The starting design is an antibody Fv directed at a BrnT family toxin from Pseudomonadota.

Target sequence: MEIEFDSDKRDKTLTERGMDFARAGEVFAGRHFTAEDTREDYSEPRHITVGKLDGRMVVMVWTPRGEARRIISMRKANEREQARYAHRLD

Starting design: VH: EVQLVQSGAEVKKPGSSVKVSCKASGGSFSNSARSWVRQAPGQGLEWMGGILRAFGVINYAQKFQGRVTITADESTSTAYMELSSLRSEDTAVYYCARRDTSSTTDSSLTTSWGQGTLVTVSS VL: NFMLTQPHSVSESPGKTVTISCTRSSGGKGKKYVYWYQQRPGSAPTTVIYRNKNRPSGVPDRFSGSIDSSSNSASLTISGLKTEDEADYYCQSFVGGLVDAVFGGGTKLTVL

Predicted starting complex, target first:
């Protein structure tokens, strides 16, 4: 699986949150679950994935690019999400 | 392709409850959205509620809030809809629907529908 | 939340083209995907268009979907109309959550 991203946005997210879009493949390789984001027409399909990076629960938004996945955002799960989803990621 | 099989037709009295089941054969349960949609005789499709189990999301249409409960059993890939305090206007065909949410290709992101369950509410 | 409005019925002759409109009520925010379903008498609905204009495998290319942002509407167009196309057609959108849907009132297509 190939990972894509906007390099400026990746650098900002890494600096501000300690989250590296380039490591999204590790999240997809572990236990995770995904839903299509149908809340709006973003002019492209968008997906929300919950998984783990370095043992921490993360939430990613991404869009397909052929066989690649373009990462739009990555953040730590909040306390409510962690409590709700922990058992699905064991 | 995923097939959805619903429980059989039911005849109910006003004031009672009904619980309709919907079992999916094949496909991922954890990465699917399940919905319940009803159709009164000669009427259109009406969304009642849905569940996306992986995300812990359960929502109901305002019209049914307080009367409808949607649950799921992941081990059997079965969703349930229970409608309480039945009235004659609840007579309808009840459909379940499933949409796969995990595919990275557009061609697999279509809705599957169950065969429908007729619920008749009469004295 | 918003409503989707469809004409109650449309009719057209075999071989011709018909267009079924789906108009979102005012006050809705953002762009919303539109899905189209066909329902033949006595049968469950089936998908003919997803995410505005995409056809599932097995749906003939004479079915097409479009959107018009200026009129806040979507359309299902069926060209080369066949008698087997006689059915009820519903548009659907998601209104704000990951599962929350709204359906149009449905359009009965008669092929004369």

Binder residues are marked HC (heavy chain) or LC (light chain) and numbered sequentially along each chain; unmarked residues belong to the target. HC Phe55 rests on a largely hydrophobic patch formed by Phe33, Thr34, Ala35, Ile48, Val50 and Tyr85, while HC Arg53 and HC Glu74 lie by Arg88 on a target helix. HC Arg99 and LC Arg51 form salt bridges with Glu36, and the light chain follows the acidic loop from Asp37 to Pro45. All structures are computed, and every effect on binding reflects a prediction model's assessment of the interface, not a measurement.

## Variant 1

HC T104S + LC F94Y + LC L98K is far inferior to the starting design by the score. LC Phe94 and LC Leu98 originally lie against Thr38 and Arg39, while HC Thr104 only grazes the target. Added polarity may spoil that packing, and lysine may repel Arg39, but the variant has no reliable pose to inspect.

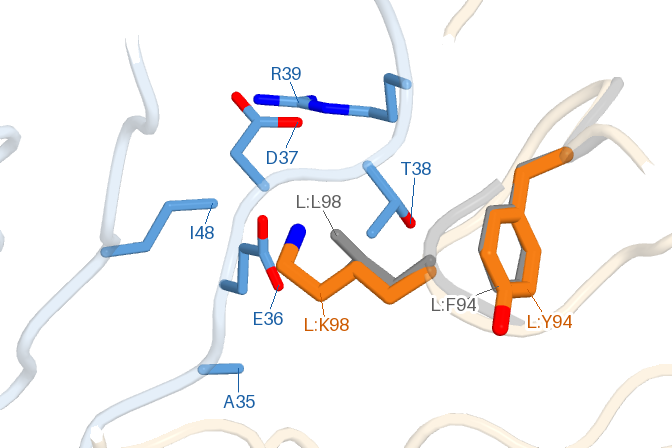
LC L98K and LC F94Y near Thr38 and Arg39, laid onto the earlier pose, with old side chains gray, new ones orange and target residues blue. Here and below, any dashes link polar atoms that lie close in one sampled model; the discussion ignores those that don't recur across predictions.

## Variant 2

With HC R99Y + LC Y33A, predicted binding is much weaker. The first replacement removes the charge paired with Glu36. The second removes a tyrosine that leans on Glu40 and Asp41 and hydrogen-bonds to the Glu44 backbone. Either loss could explain why the model cannot place the binder confidently.

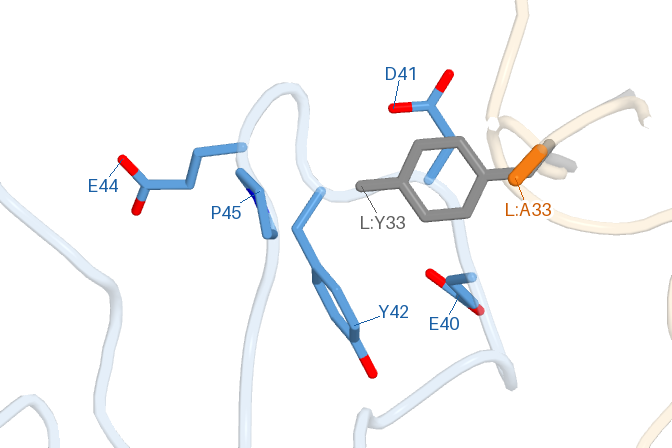
LC Y33A near Glu40, Asp41 and Glu44, laid onto the earlier pose.

## Variant 3

HC F55N + HC T101N + LC G97D is expected to reduce affinity sharply, and no dependable pose emerges. A small, polar asparagine is probably a poor substitute for the ring covering the hydrophobic patch. However, HC Thr101 also contacts Ala35 and Glu36, and LC Gly97 skims Thr38 and Arg39, so the cause is not isolated.

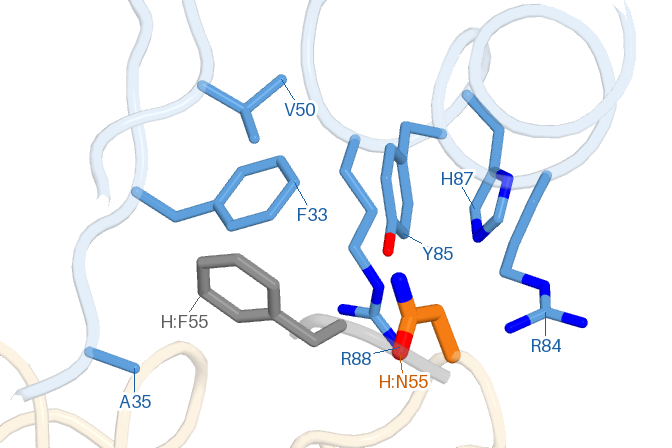
HC F55N among Phe33, Ala35, Val50 and Tyr85, laid onto the earlier pose.

## Variant 4

By the model, HC L109M + LC Y33R + LC G96S is less likely to bind. Of the original residues, only LC Tyr33 makes substantial contact. Arginine complements the acidic loop in charge but may lack the fit of the flat ring; its placement is too uncertain to tell.

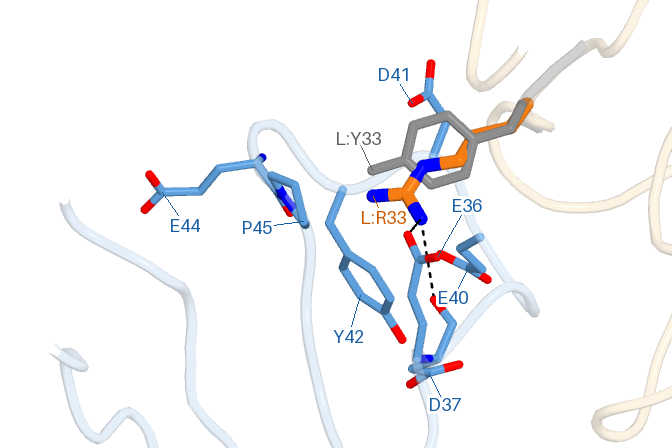
LC Y33R beside Glu40, Asp41 and Glu44.

## Variant 5

HC R53E + LC N52H + LC G96W is far inferior by the score. The glutamate should relieve repulsion between HC Arg53 and Arg88. Against that, histidine may break the hydrogen bond from LC Asn52 to Asp41, and tryptophan adds bulk where glycine brushes Arg39. Without a trustworthy pose, these remain possibilities.

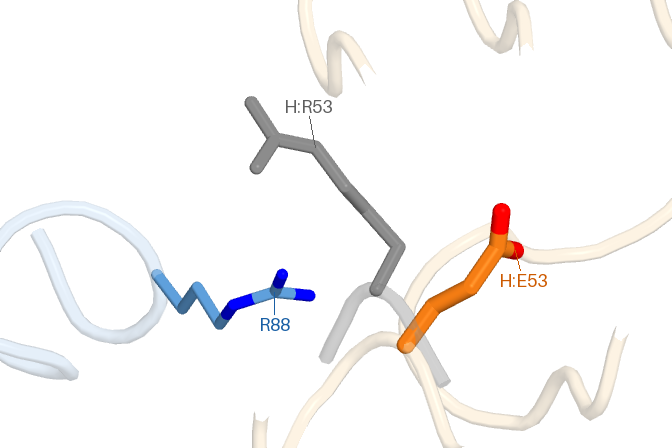
HC R53E next to Arg88.

## Variant 6

Predicted binding is stronger with HC R53E + HC T101S, which becomes the running best. HC Glu53 gives up a backbone hydrogen bond and hardly reaches Arg88, but the like-charge pairing is gone, and the HC Ala54 backbone now bonds to that arginine. HC Ser101 keeps the threonine's contact with Ala35 and hydrogen-bonds to the backbone of both Thr34 and Glu36. Charge relief and a closer fit along the strand may both contribute.

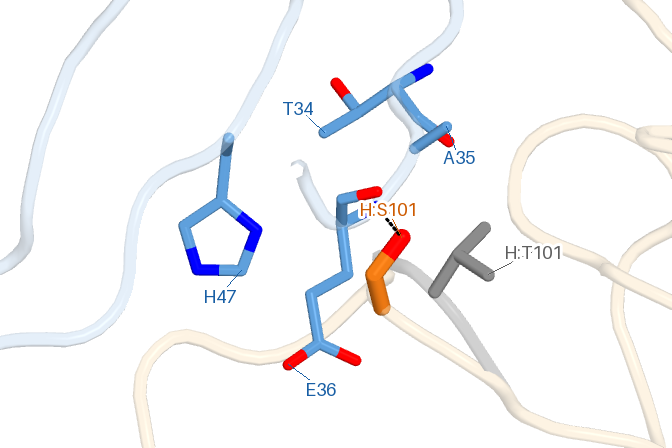
HC T101S alongside Thr34, Ala35 and Glu36.

## Variant 7

HC T104P + HC L109A is about level with the running best by the score and is not kept. HC Thr104 has been packing against Trp62 and Pro64, and HC Leu109 against His47, whereas their replacements make only glancing contacts. That packing may matter little, or a new backbone bond from HC Glu53 to Arg88 may offset the losses.

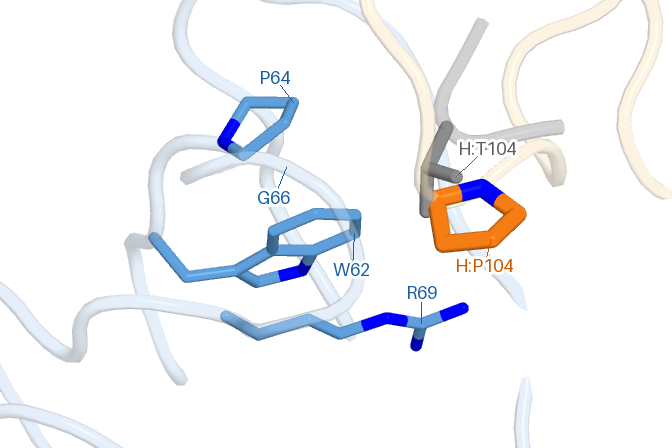
HC T104P near Trp62, Pro64 and Arg69.

## Variant 8

HC E53H + HC A54S + HC G56D is expected to enhance affinity and is carried forward. HC His53 hydrogen-bonds to Arg88, which the glutamate scarcely reached, and HC Ser54 preserves the alanine's contacts with Phe33 and Arg88. HC Asp56 retains a backbone bond to Arg84 and adds a salt bridge with Arg88. Fuller engagement of this arginine plausibly explains the joint gain.

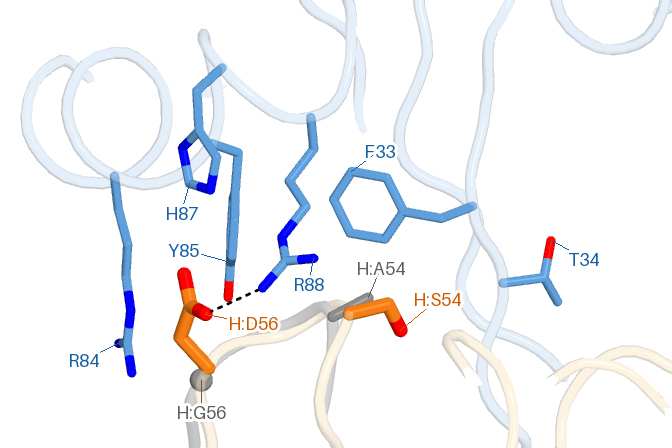
HC A54S and HC G56D with Phe33, Arg84 and Arg88.

## Variant 9

LC V95G + LC G97S is superior by the score and becomes the running best. LC Gly95 comes just within reach of Arg39, where valine had no stable contact, and LC Ser97 stays as marginal as the glycine before it. LC Leu98 gains contact with Asp37, while LC Tyr33 loses Glu40. The contacts do not clearly explain the gain; altered loop flexibility may contribute.

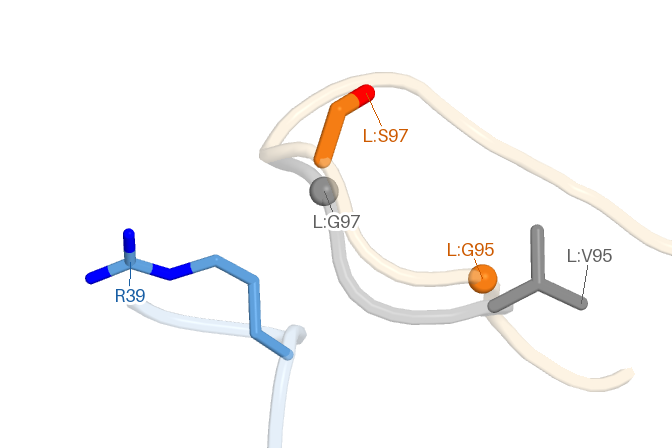
LC V95G and LC G97S near Arg39.

## Variant 10

HC F55Q + LC K31Y is much less likely to bind, by the model, which finds no convincing pose. Glutamine offers a polar amide to the hydrophobic patch. Tyrosine replaces a lysine that lies along Asp41 and hydrogen-bonds to Ser43, so both chains may lose their footing.

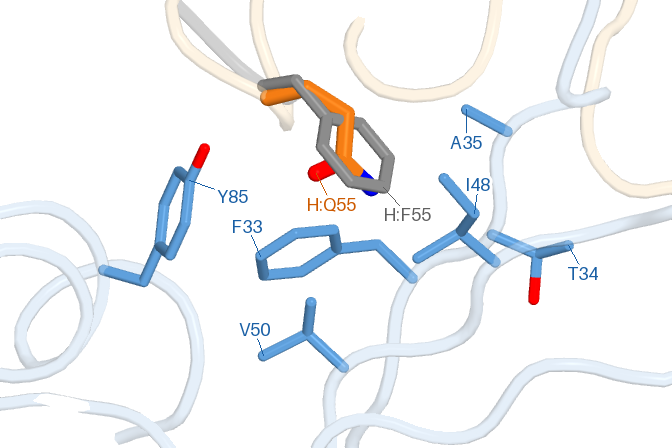
HC F55Q with Phe33, Ile48, Val50 and Tyr85.

## Variant 11

For HC F55M + LC F94S, predicted binding is far weaker. Methionine still meets Phe33, Ala35 and Tyr85 but loses Thr34, Ile48 and Val50, suggesting that the patch needs the ring's breadth as well as its hydrophobicity. LC Ser94 trades packing against Thr38 for a hydrogen bond to its backbone, which may also be costly.

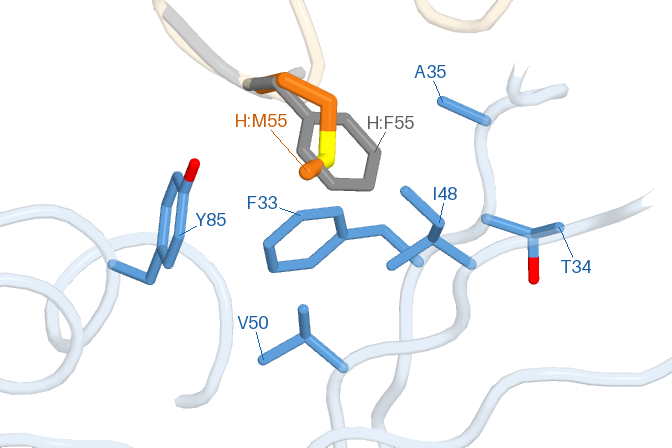
HC F55M with Phe33, Ala35, Ile48, Val50 and Tyr85.

## Variant 12

HC T104P + LC K31S + LC N52D is expected to reduce affinity. Proline keeps the contact with Pro64, but LC Ser31 loses the lysine's bonds to Asp41 and Ser43, and LC Asp52 loses the asparagine's bond to Asp41. Removing a positive charge and adding a negative one probably suits this acidic loop poorly.

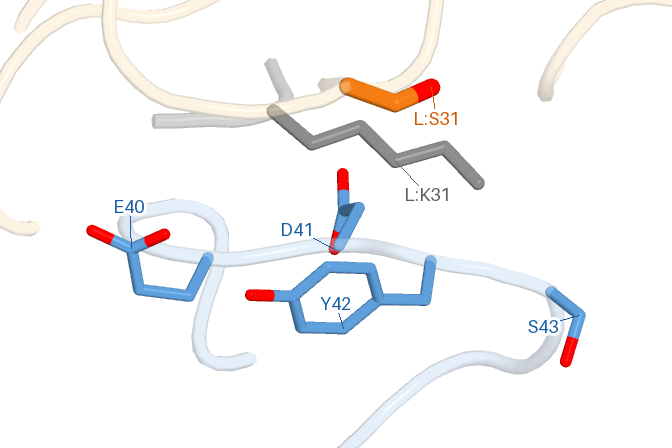
LC K31S beside Asp41, Tyr42 and Ser43.

## Variant 13

By the score, HC N31Y + LC K31Y + LC S97W is far inferior. HC Tyr31 contacts His32 and Phe33 instead of Thr34, LC Tyr31 leaves Asp41 for the stretch from Tyr42 to Pro45, and LC Trp97 remains peripheral. LC Tyr33 loses its hold on Asp41 and Glu44. The bulkier residues appear to shift the interface, and new salt bridges to Asp41 do not compensate.

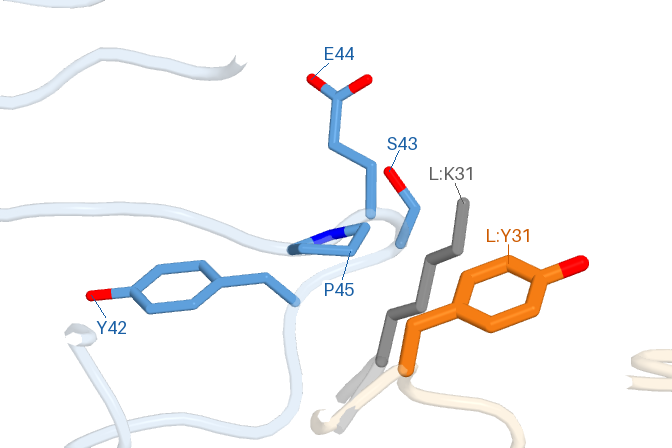
LC K31Y along Tyr42 to Pro45, with the old binder laid onto the new pose.

## Variant 14

LC G95Q + LC L98E is less likely to bind, by the model. LC Gln95 loses the glycine's faint contact with Arg39. LC Glu98 exchanges the leucine's packing against Asp37 and Arg39 for contacts and hydrogen bonds with Glu36 and Thr38. Its carboxylate lies close to that of Glu36, and repulsion may outweigh the new bonds.

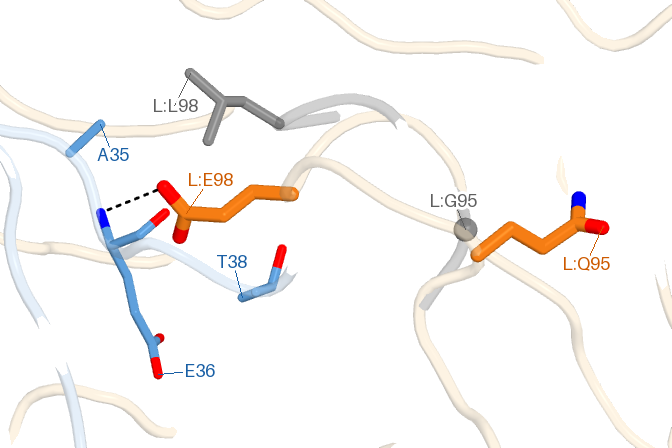
LC L98E and LC G95Q with Glu36 and Thr38, the old binder laid onto the new pose.

## Variant 15

Predicted binding is much weaker with HC N31F + LC K32R + LC R51V. HC Phe31 meets Phe33 but forfeits the asparagine's hydrogen bond to Thr34. LC Arg32 pairs with Asp41 where lysine held Arg39, and LC Val51 no longer reaches Pro45. The salt bridge from HC Arg99 to Glu36 also disappears, suggesting a wider rearrangement.

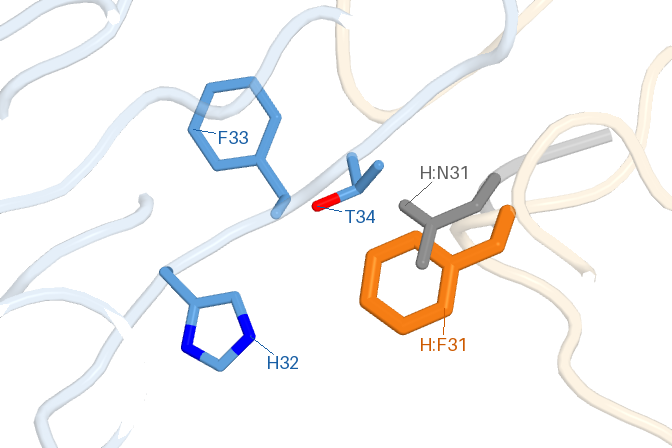
HC N31F near His32, Phe33 and Thr34.

## Variant 16

LC G95A + LC L98H is expected to reduce affinity greatly. LC Ala95 loses touch with Arg39, and LC His98 bonds to the Glu36 backbone instead of resting against Asp37 and Arg39. These modest changes do not fully explain so large a drop. As in variant 14, the glycine, the leucine or both may matter.

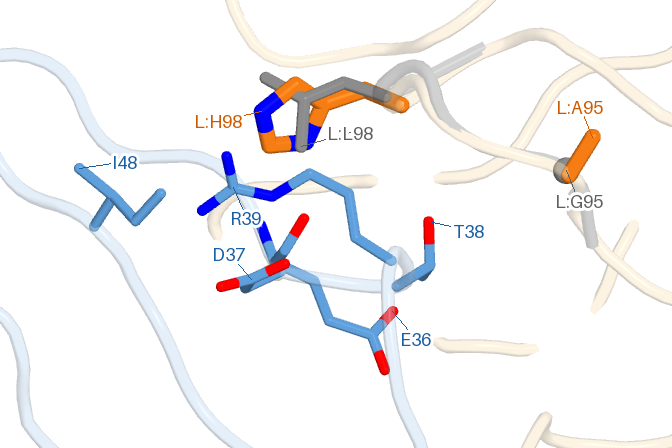
LC L98H and LC G95A with Glu36, Asp37 and Arg39.

## What the target favors

The overall best is variant 9, far superior to the start by the score and with a confidently modelled interface. It carries HC R53H + HC A54S + HC G56D + HC T101S + LC V95G + LC G97S.

Final design: VH: EVQLVQSGAEVKKPGSSVKVSCKASGGSFSNSARSWVRQAPGQGLEWMGGILHSFDVINYAQKFQGRVTITADESTSTAYMELSSLRSEDTAVYYCARRDSSSTTDSSLTTSWGQGTLVTVSS VL: NFMLTQPHSVSESPGKTVTISCTRSSGGKGKKYVYWYQQRPGSAPTTVIYRNKNRPSGVPDRFSGSIDSSSNSASLTISGLKTEDEADYYCQSFGGSLVDAVFGGGTKLTVL

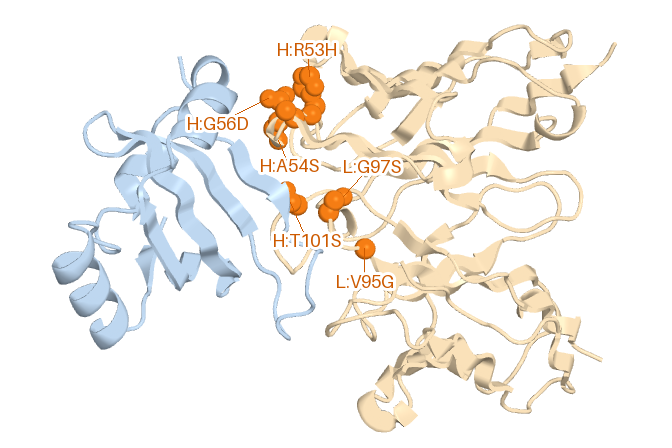
The final complex, with the target pale blue, the binder pale orange and side chains that differ from the start as orange spheres.

Because replacements always come in groups, preferences at single positions are inferences. The predictions favor a broad aromatic ring, HC Phe55, on the hydrophobic patch, and hydrogen-bonding or acidic partners for Arg88 in HC His53, HC Asp56 and HC Glu74. Along the strand, they favor the small, polar HC Asn31 and HC Ser101, with HC Arg99 countering Glu36.

On the acidic loop, they favor the positive charge or hydrogen bonding of LC Lys31, LC Lys32 and LC Asn52, together with packing from LC Tyr33, LC Arg51, LC Phe94 and LC Leu98. Small residues suit LC positions 95 to 97. They disfavor a polar or slimmer side chain on the hydrophobic patch, like charges beside Arg88, Glu36 or Asp41, and aromatic bulk at position 31 of either binder chain.